User: The target is a nuclear transport factor 2 family protein from Flavobacterium sp.

Target sequence: MTPSAIEIVKQFYTAFQNGNSQAMKACYNEQALFSDPVFGLLNYTEVSAMWEMLLKRSKGNLSITFDDIIQNNDIVCVTWIAEYSFGKENRRVKNIIRAKIKCKDGKIIEHHDSFDLWKWNRMALGWKGVLLGWTPFMKRKIKAQALQSLNTYLNRT

Starting binder: DPDSLDEVLEEEFEKFAESPEFREVFERLLERLAKTDDPKEYAKIIKEIKAVFSIFLSDMGYSPEEIEFVLEAVVDAIEAIFGLPPDQ

The two are predicted to dock like this:
Amino acid sequence: MTPSAIEIVKQFYTAFQNGNSQAMKACYNEQALFSDPVFGLLNYTEVSAMWEMLLKRSKGNLSITFDDIIQNNDIVCVTWIAEYSFGKENRRVKNIIRAKIKCKDGKIIEHHDSFDLWKWNRMALGWKGVLLGWTPFMKRKIKAQALQSLNTYLNRT
Amino acid sequence: DPDSLDEVLEEEFEKFAESPEFREVFERLLERLAKTDDPKEYAKIIKEIKAVFSIFLSDMGYSPEEIEFVLEAVVDAIEAIFGLPPDQ
């Protein structure tokens, strides 16, 4: 029995809420492609490692909620929220992410996240984020650092 | 009060970030800074950044002493991101 696209998306975010990176990985097709504003385009191995890395590094300092799962044709849309304290100053971040997901054979085959990176920078970095977070330079620097962290994580596992 | 200063800077720099004039000039300066390996060009760009911020802060009514304090914070933040300038 093949789960519906809405069912698999609900399973994915429920697994995320429970910190279960293996259950999240199980929701993906091995040919899946993922994208978001920070990491850019990731394949199955990379996105599976990214979720595992983020959950491991959070150490319980991450709250996930999700709502508004709506299917339009073959695309499932969902809004999810990540809340956590960031950096030495314990700045509060509430990041609102909109996901667009396509499924094939009961697995996620396309997963596109979008959120406001400048708004994230403002919450996480304060005035430095306000001043610099919109700049193309800062966007490139954040992406480079995120990808370096992921590549290091992939090579250690 | 450092927390009060941070809140003031967030409010004021939001106005900067919403100004198309400021965004165009500042983005161009940062791209030049990212591309240069020349310590003289680096120092020149830092001076240009200070000049831009001084104009905007003066138009907002800040005193020369307040402007100098803000410029130090801004330059420190930029140098932390781009690295310290070469000795020049």

Expert: Nothing here is measured in a lab: the structures and the effect of each replacement are all computer predictions.

User: What happens when the binder's Glu31 goes to Asp?

Expert: It is predicted to be harmful. Glu31, in helix 2, forms a salt bridge with the target's Arg140. Asp keeps the charge but is one carbon shorter and only grazes that arginine, which probably explains the loss. The starting binder remains the working design.

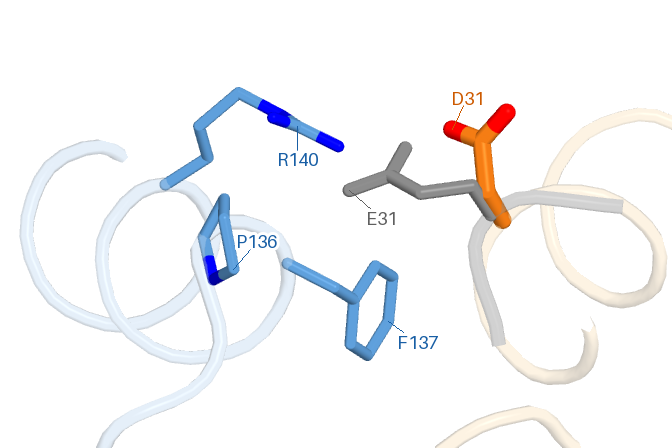
Glu31 to Asp near the target's Pro136, Phe137 and Arg140, with the old side chain gray, the new one orange and target residues blue. Here and below, any dashes link polar atoms that lie close in one sampled model; the discussion ignores those that don't recur across predictions.

User: How about Glu14 to Ser with Val74 to Phe?

Expert: The pair underperforms badly in silico and is dropped. Glu14, in helix 1, pairs with the target's Arg122, while Val74, in helix 4, rests against its Leu131. Ser gives up the charge and Phe may crowd the site, but the new complex is too uncertain to show which matters.

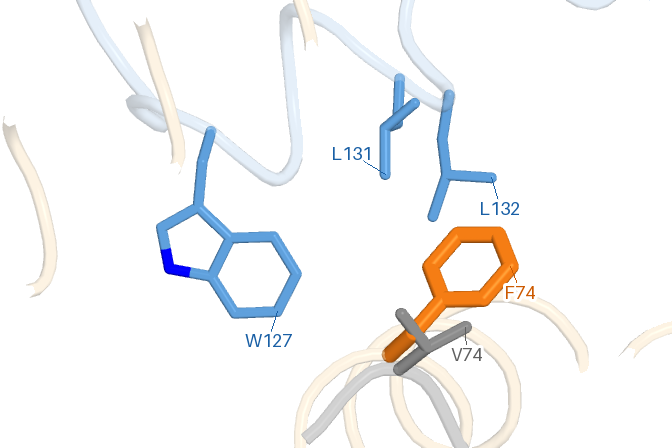
Val74 to Phe, with the target's Trp127, Leu131 and Leu132.

User: And Ala17 to Leu with Ile81 to Val?

Expert: Together they are predicted to weaken binding, so neither stays. In helix 1, Ala17 touches the target's Trp118, whereas Leu meets Val130 and Leu131. In helix 4, Ile81 contacts the target's Leu132, Phe137 and Lys141, while the smaller Val reaches only Phe137 and Met138. Helix 2 also loses some packing. Either replacement could be responsible.

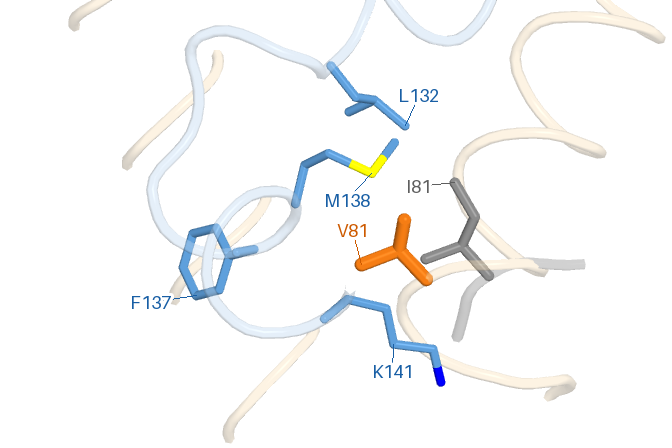
Ile81 to Val beside the target's Leu132, Phe137, Met138 and Lys141.

User: What if Ala17 to Leu comes with Phe13 to Ile?

Expert: That is predicted to be very harmful, and is rejected. Phe13, in helix 1, lies against the target's Trp127 and Leu131. Ile may cover them less well than a flat ring, and Leu17 adds bulk one turn away. With no reliable placement of the binder, both explanations remain guesses.

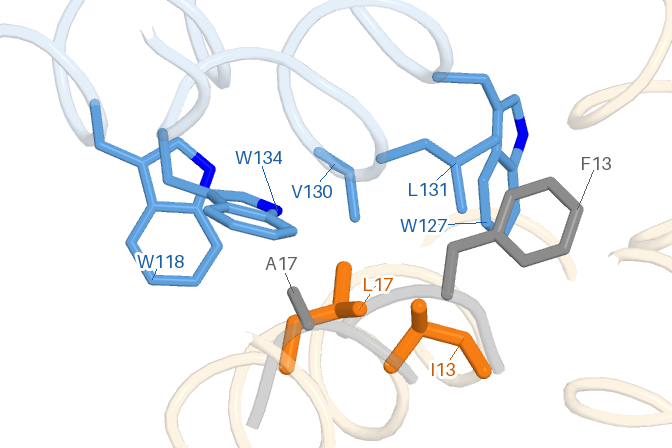
Ala17 to Leu and Phe13 to Ile, with the target's Trp118, Trp127, Val130, Leu131 and Trp134.

User: What does Phe13 to Tyr do alone?

Expert: It underperforms in silico, so Phe stays. Tyr hydrogen-bonds to the target's Trp134 and Leu131 backbone, and touches Val130 instead of Trp127. Meanwhile, the binder's Leu9 loses the target's Trp127, and Glu10 loses its salt bridge to the target's Arg91. Accommodating the hydroxyl seems to shift helix 1, costing more than the new bonds return.

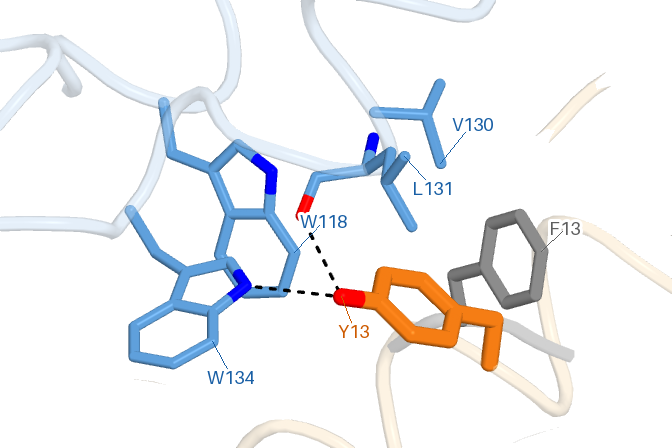
Phe13 to Tyr near the target's Trp118, Val130, Leu131 and Trp134, with the old binder overlaid on the new pose.

User: And Ile81 to Ala?

Expert: Predicted binding weakens sharply, and Ile is retained. The backbone hydrogen bond to the target's Lys141 survives, but the packing against Leu132, Phe137 and Lys141 disappears. This patch apparently needs a sizeable hydrophobic side chain, consistent with the round that included Val.

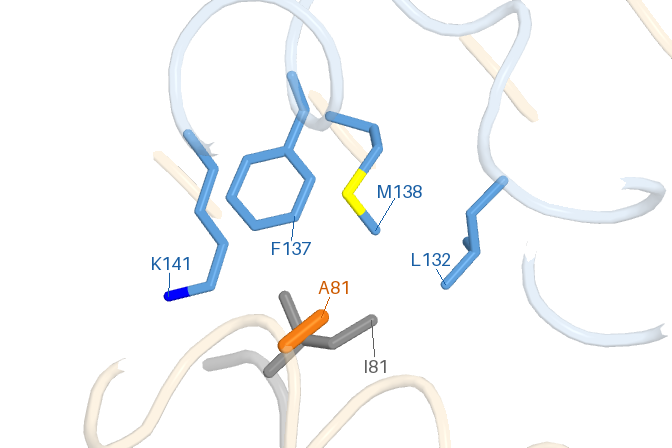
Ile81 to Ala, with the target's Leu132, Phe137, Met138 and Lys141.

User: What about Ala34 to Glu with Leu71 to Ile?

Expert: This pair outperforms the working design in silico and takes its place. In helix 2, Glu34 preserves alanine's contact with the target's Phe137 and adds a salt bridge to Arg140, while the binder's Glu31 loses its own. Position 34 may be better placed to pair with that arginine. Position 71, in helix 4, has no lasting target contact before or after, though its contribution cannot be excluded.

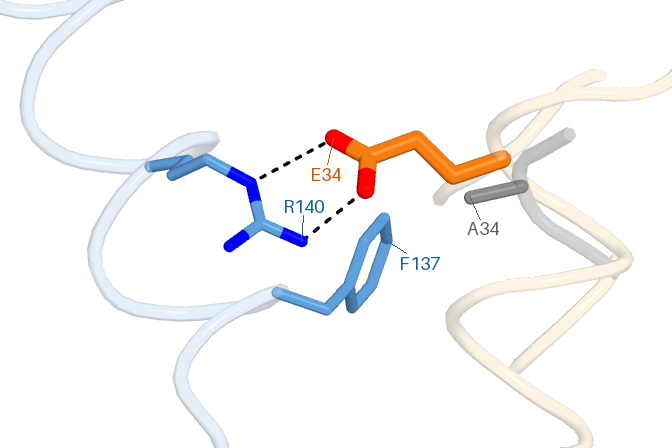
Ala34 to Glu beside the target's Phe137 and Arg140.

User: How does Ala77 to Leu fare?

Expert: It is predicted to be harmless, without a gain, and Ala stays. This helix 4 position touches the target's Trp127 and Lys128, and Leu extends to Leu132 as well. The binder's Ile81, however, loses contact with the target's Met138, so the extra bulk may just trade one contact for another.

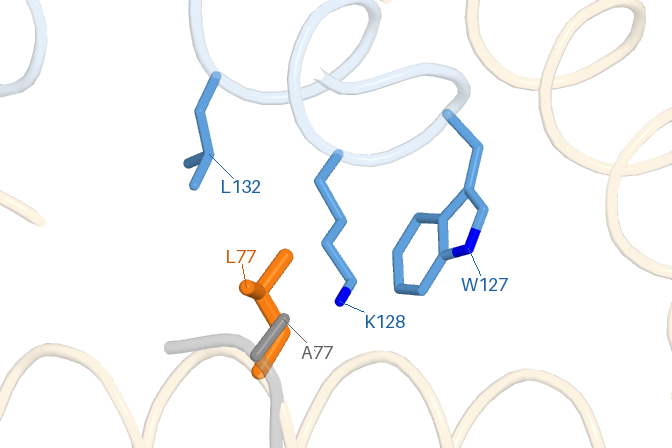
Ala77 to Leu, with the target's Trp127, Lys128 and Leu132.

User: What about Phe82 to Leu?

Expert: Leu is predicted to strengthen binding and joins the working design. Both side chains sit in helix 4 against the target's Phe137, and the binder's Glu27 now gains contact with the target's Trp134. A smaller hydrophobic group may let the helices settle better, but the contacts offer no clear explanation.

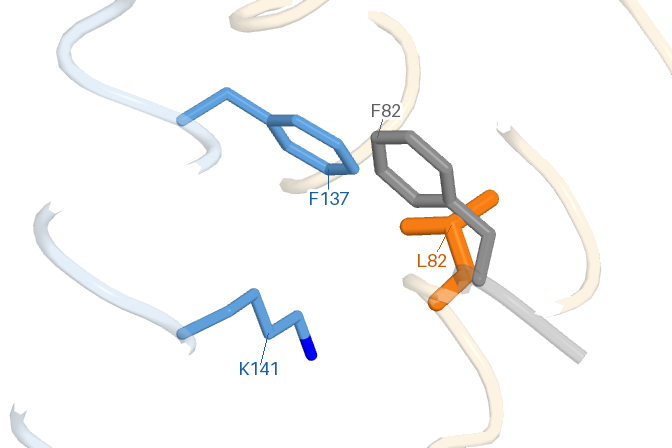
Phe82 to Leu near the target's Phe137 and Lys141.

User: And Glu14 to Tyr with Glu31 to Asp?

Expert: The combination is predicted to be helpful, and both are carried forward. Glu14 by now only brushes the target's Arg122 and Val130, whereas Tyr packs against both and Trp118. An aromatic ring suits such neighbors, including arginine's flat charged group. Asp31 forms a salt bridge with the target's Arg140, which Glu31 no longer holds, and the binder's Leu84 gains the target's Gln145.

Asp31 underperforms in silico in the first round, but its surroundings now include Glu34. Its effect may depend on context, or Tyr14 may outweigh it; this round cannot separate them.

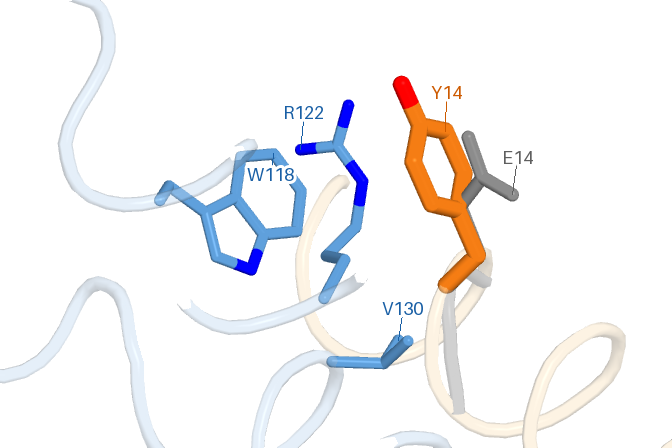
Glu14 to Tyr, with the target's Trp118, Arg122 and Val130.

User: What happens with Leu9 to Phe and Phe13 to Leu?

Expert: This helix 1 swap is predicted to weaken binding greatly and is discarded. Both positions still touch the target's Trp127, and Leu13 keeps Leu131 and adds Val130. Yet the binder's Ala77 loses the target's Trp127, and Leu84 loses the target's Gln145. Moving the ring by one turn may spoil the fit around that tryptophan, though neither replacement is isolated.

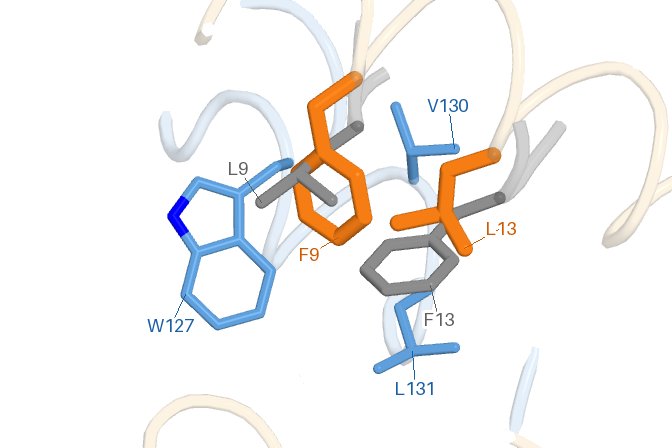
Leu9 to Phe and Phe13 to Leu beside the target's Trp127, Val130 and Leu131.

User: How about Lys44 to Glu with Pro86 to Asn?

Expert: Predicted binding is about unchanged, so the working design stands. Position 44, in helix 3, makes no steady target contact with either charge. In the tail, Pro86 skims the target's Gln148, whereas Asn hydrogen-bonds to Lys141, as does the backbone of the binder's Leu84. Such peripheral bonds may add little because water competes for them.

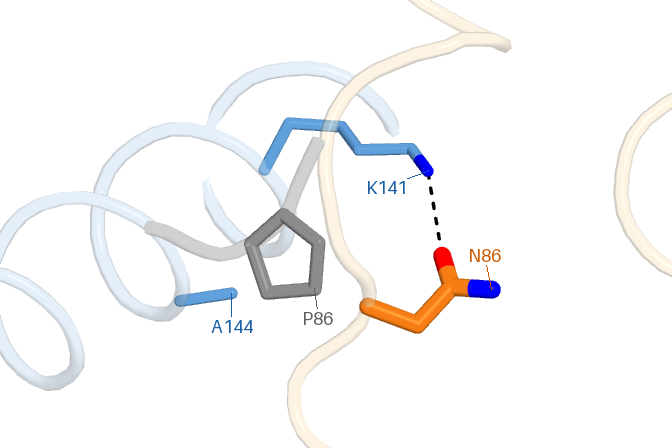
Pro86 to Asn near the target's Lys141 and Ala144, with the old binder overlaid on the new pose.

User: And Val8 to Arg with Glu27 to Ala?

Expert: They are predicted to be harmless but no improvement, and are not adopted. Position 8, in helix 1, has no consistent target contact either way. In helix 2, Ala27 keeps glutamate's contact with the target's Trp134 but loses Pro136, suggesting that neither charge nor length is essential there.

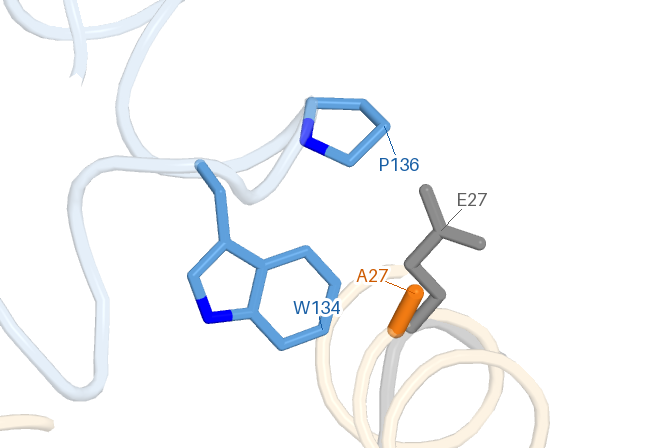
Glu27 to Ala, with the target's Trp134 and Pro136.

User: What does Glu10 to Thr do?

Expert: It underperforms by a wide margin in silico, so Glu remains. In helix 1, Glu10 forms a salt bridge with the target's Arg91 and lies along Gly126, Trp127 and Val130. Short, uncharged Thr keeps none of this. The binder's Phe13 also loses the target's Trp127, while Tyr14 and Ala17 lose the target's Trp118, suggesting that Glu10 positions the whole helix.

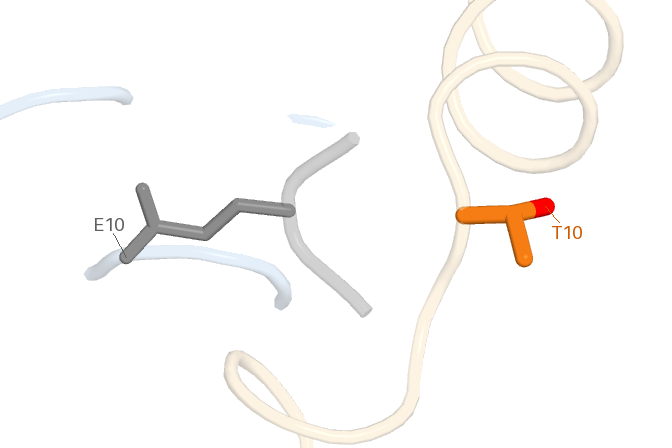
Glu10 to Thr, with the old binder overlaid on the new pose and no target residue close enough to draw.

User: And Asp6 to Phe with Glu10 to Leu?

Expert: These are predicted to be strongly harmful, and neither is kept. Asp6, in helix 1, scarcely reaches the target's Trp127, and Phe finds no stable contact. Leu10 still touches the target's Trp127 and Val130 but cannot form a salt bridge with Arg91. The binder's Leu9 and Phe26 lose packing too. Alongside the Thr result, this suggests the charge at position 10 matters, although Phe6 may share the blame.

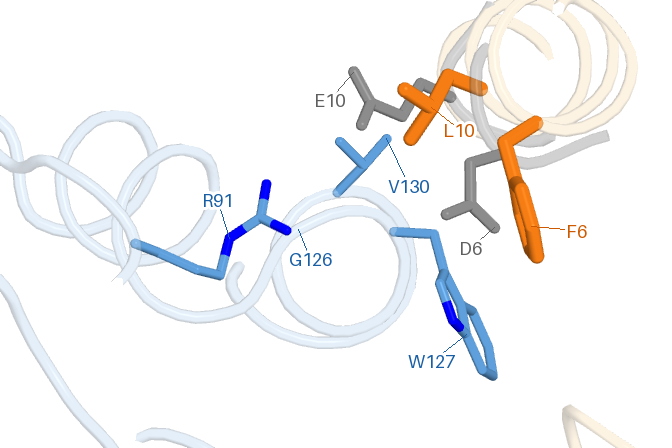
Asp6 to Phe and Glu10 to Leu, with the target's Arg91, Gly126, Trp127 and Val130.

User: Which design is best overall?

Expert: The one combining Glu14 to Tyr, Glu31 to Asp, Ala34 to Glu, Leu71 to Ile and Phe82 to Leu. It far outperforms the starting binder in silico, with a confidently predicted interface.

Final sequence: DPDSLDEVLEEEFYKFAESPEFREVFERLLDRLEKTDDPKEYAKIIKEIKAVFSIFLSDMGYSPEEIEFVIEAVVDAIEAILGLPPDQ

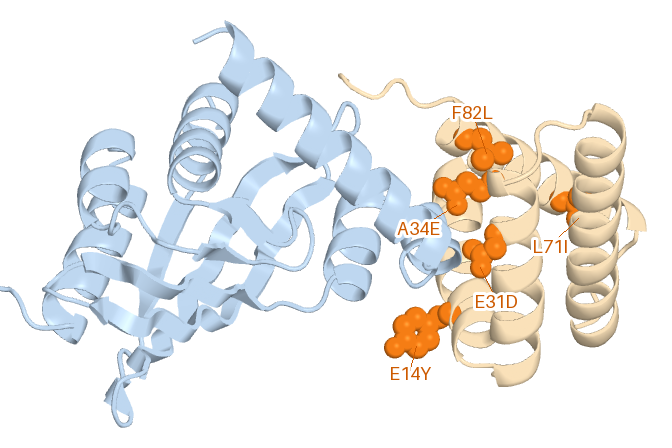
The whole final complex, with the target pale blue, the binder pale orange and side chains that differ from the start as orange spheres.

User: What does this target want from a binder?

Expert: The predictions favor close hydrophobic packing flanked by acidic side chains. The binder's Leu9, Phe13, Phe22, Phe26, Phe53 and Val74 cover the target's Trp127, Leu131 and Trp134, with Phe preferred over every alternative tried at 13. Around the target's Phe137, they favor a substantial aliphatic residue, Ile, at binder position 81, and Leu over Phe at 82.

Binder position 10 appears to need a long acidic side chain reaching the target's Arg91. The best design also sets Asp31 and Glu34 against the target's Arg140, and Tyr14 against its Trp118 and Arg122, although those gains come from paired replacements.

The predictions argue against shrinking Ile81, neutralizing Glu10 or adding a hydroxyl to Phe13. Enlarging Ala17 or Val74 looks risky, on evidence from pairs only. Binder positions 8, 27, 44, 77 and 86 tolerate the replacements tried, but extra bulk at 77 or a hydrogen bond from 86 brings no predicted benefit.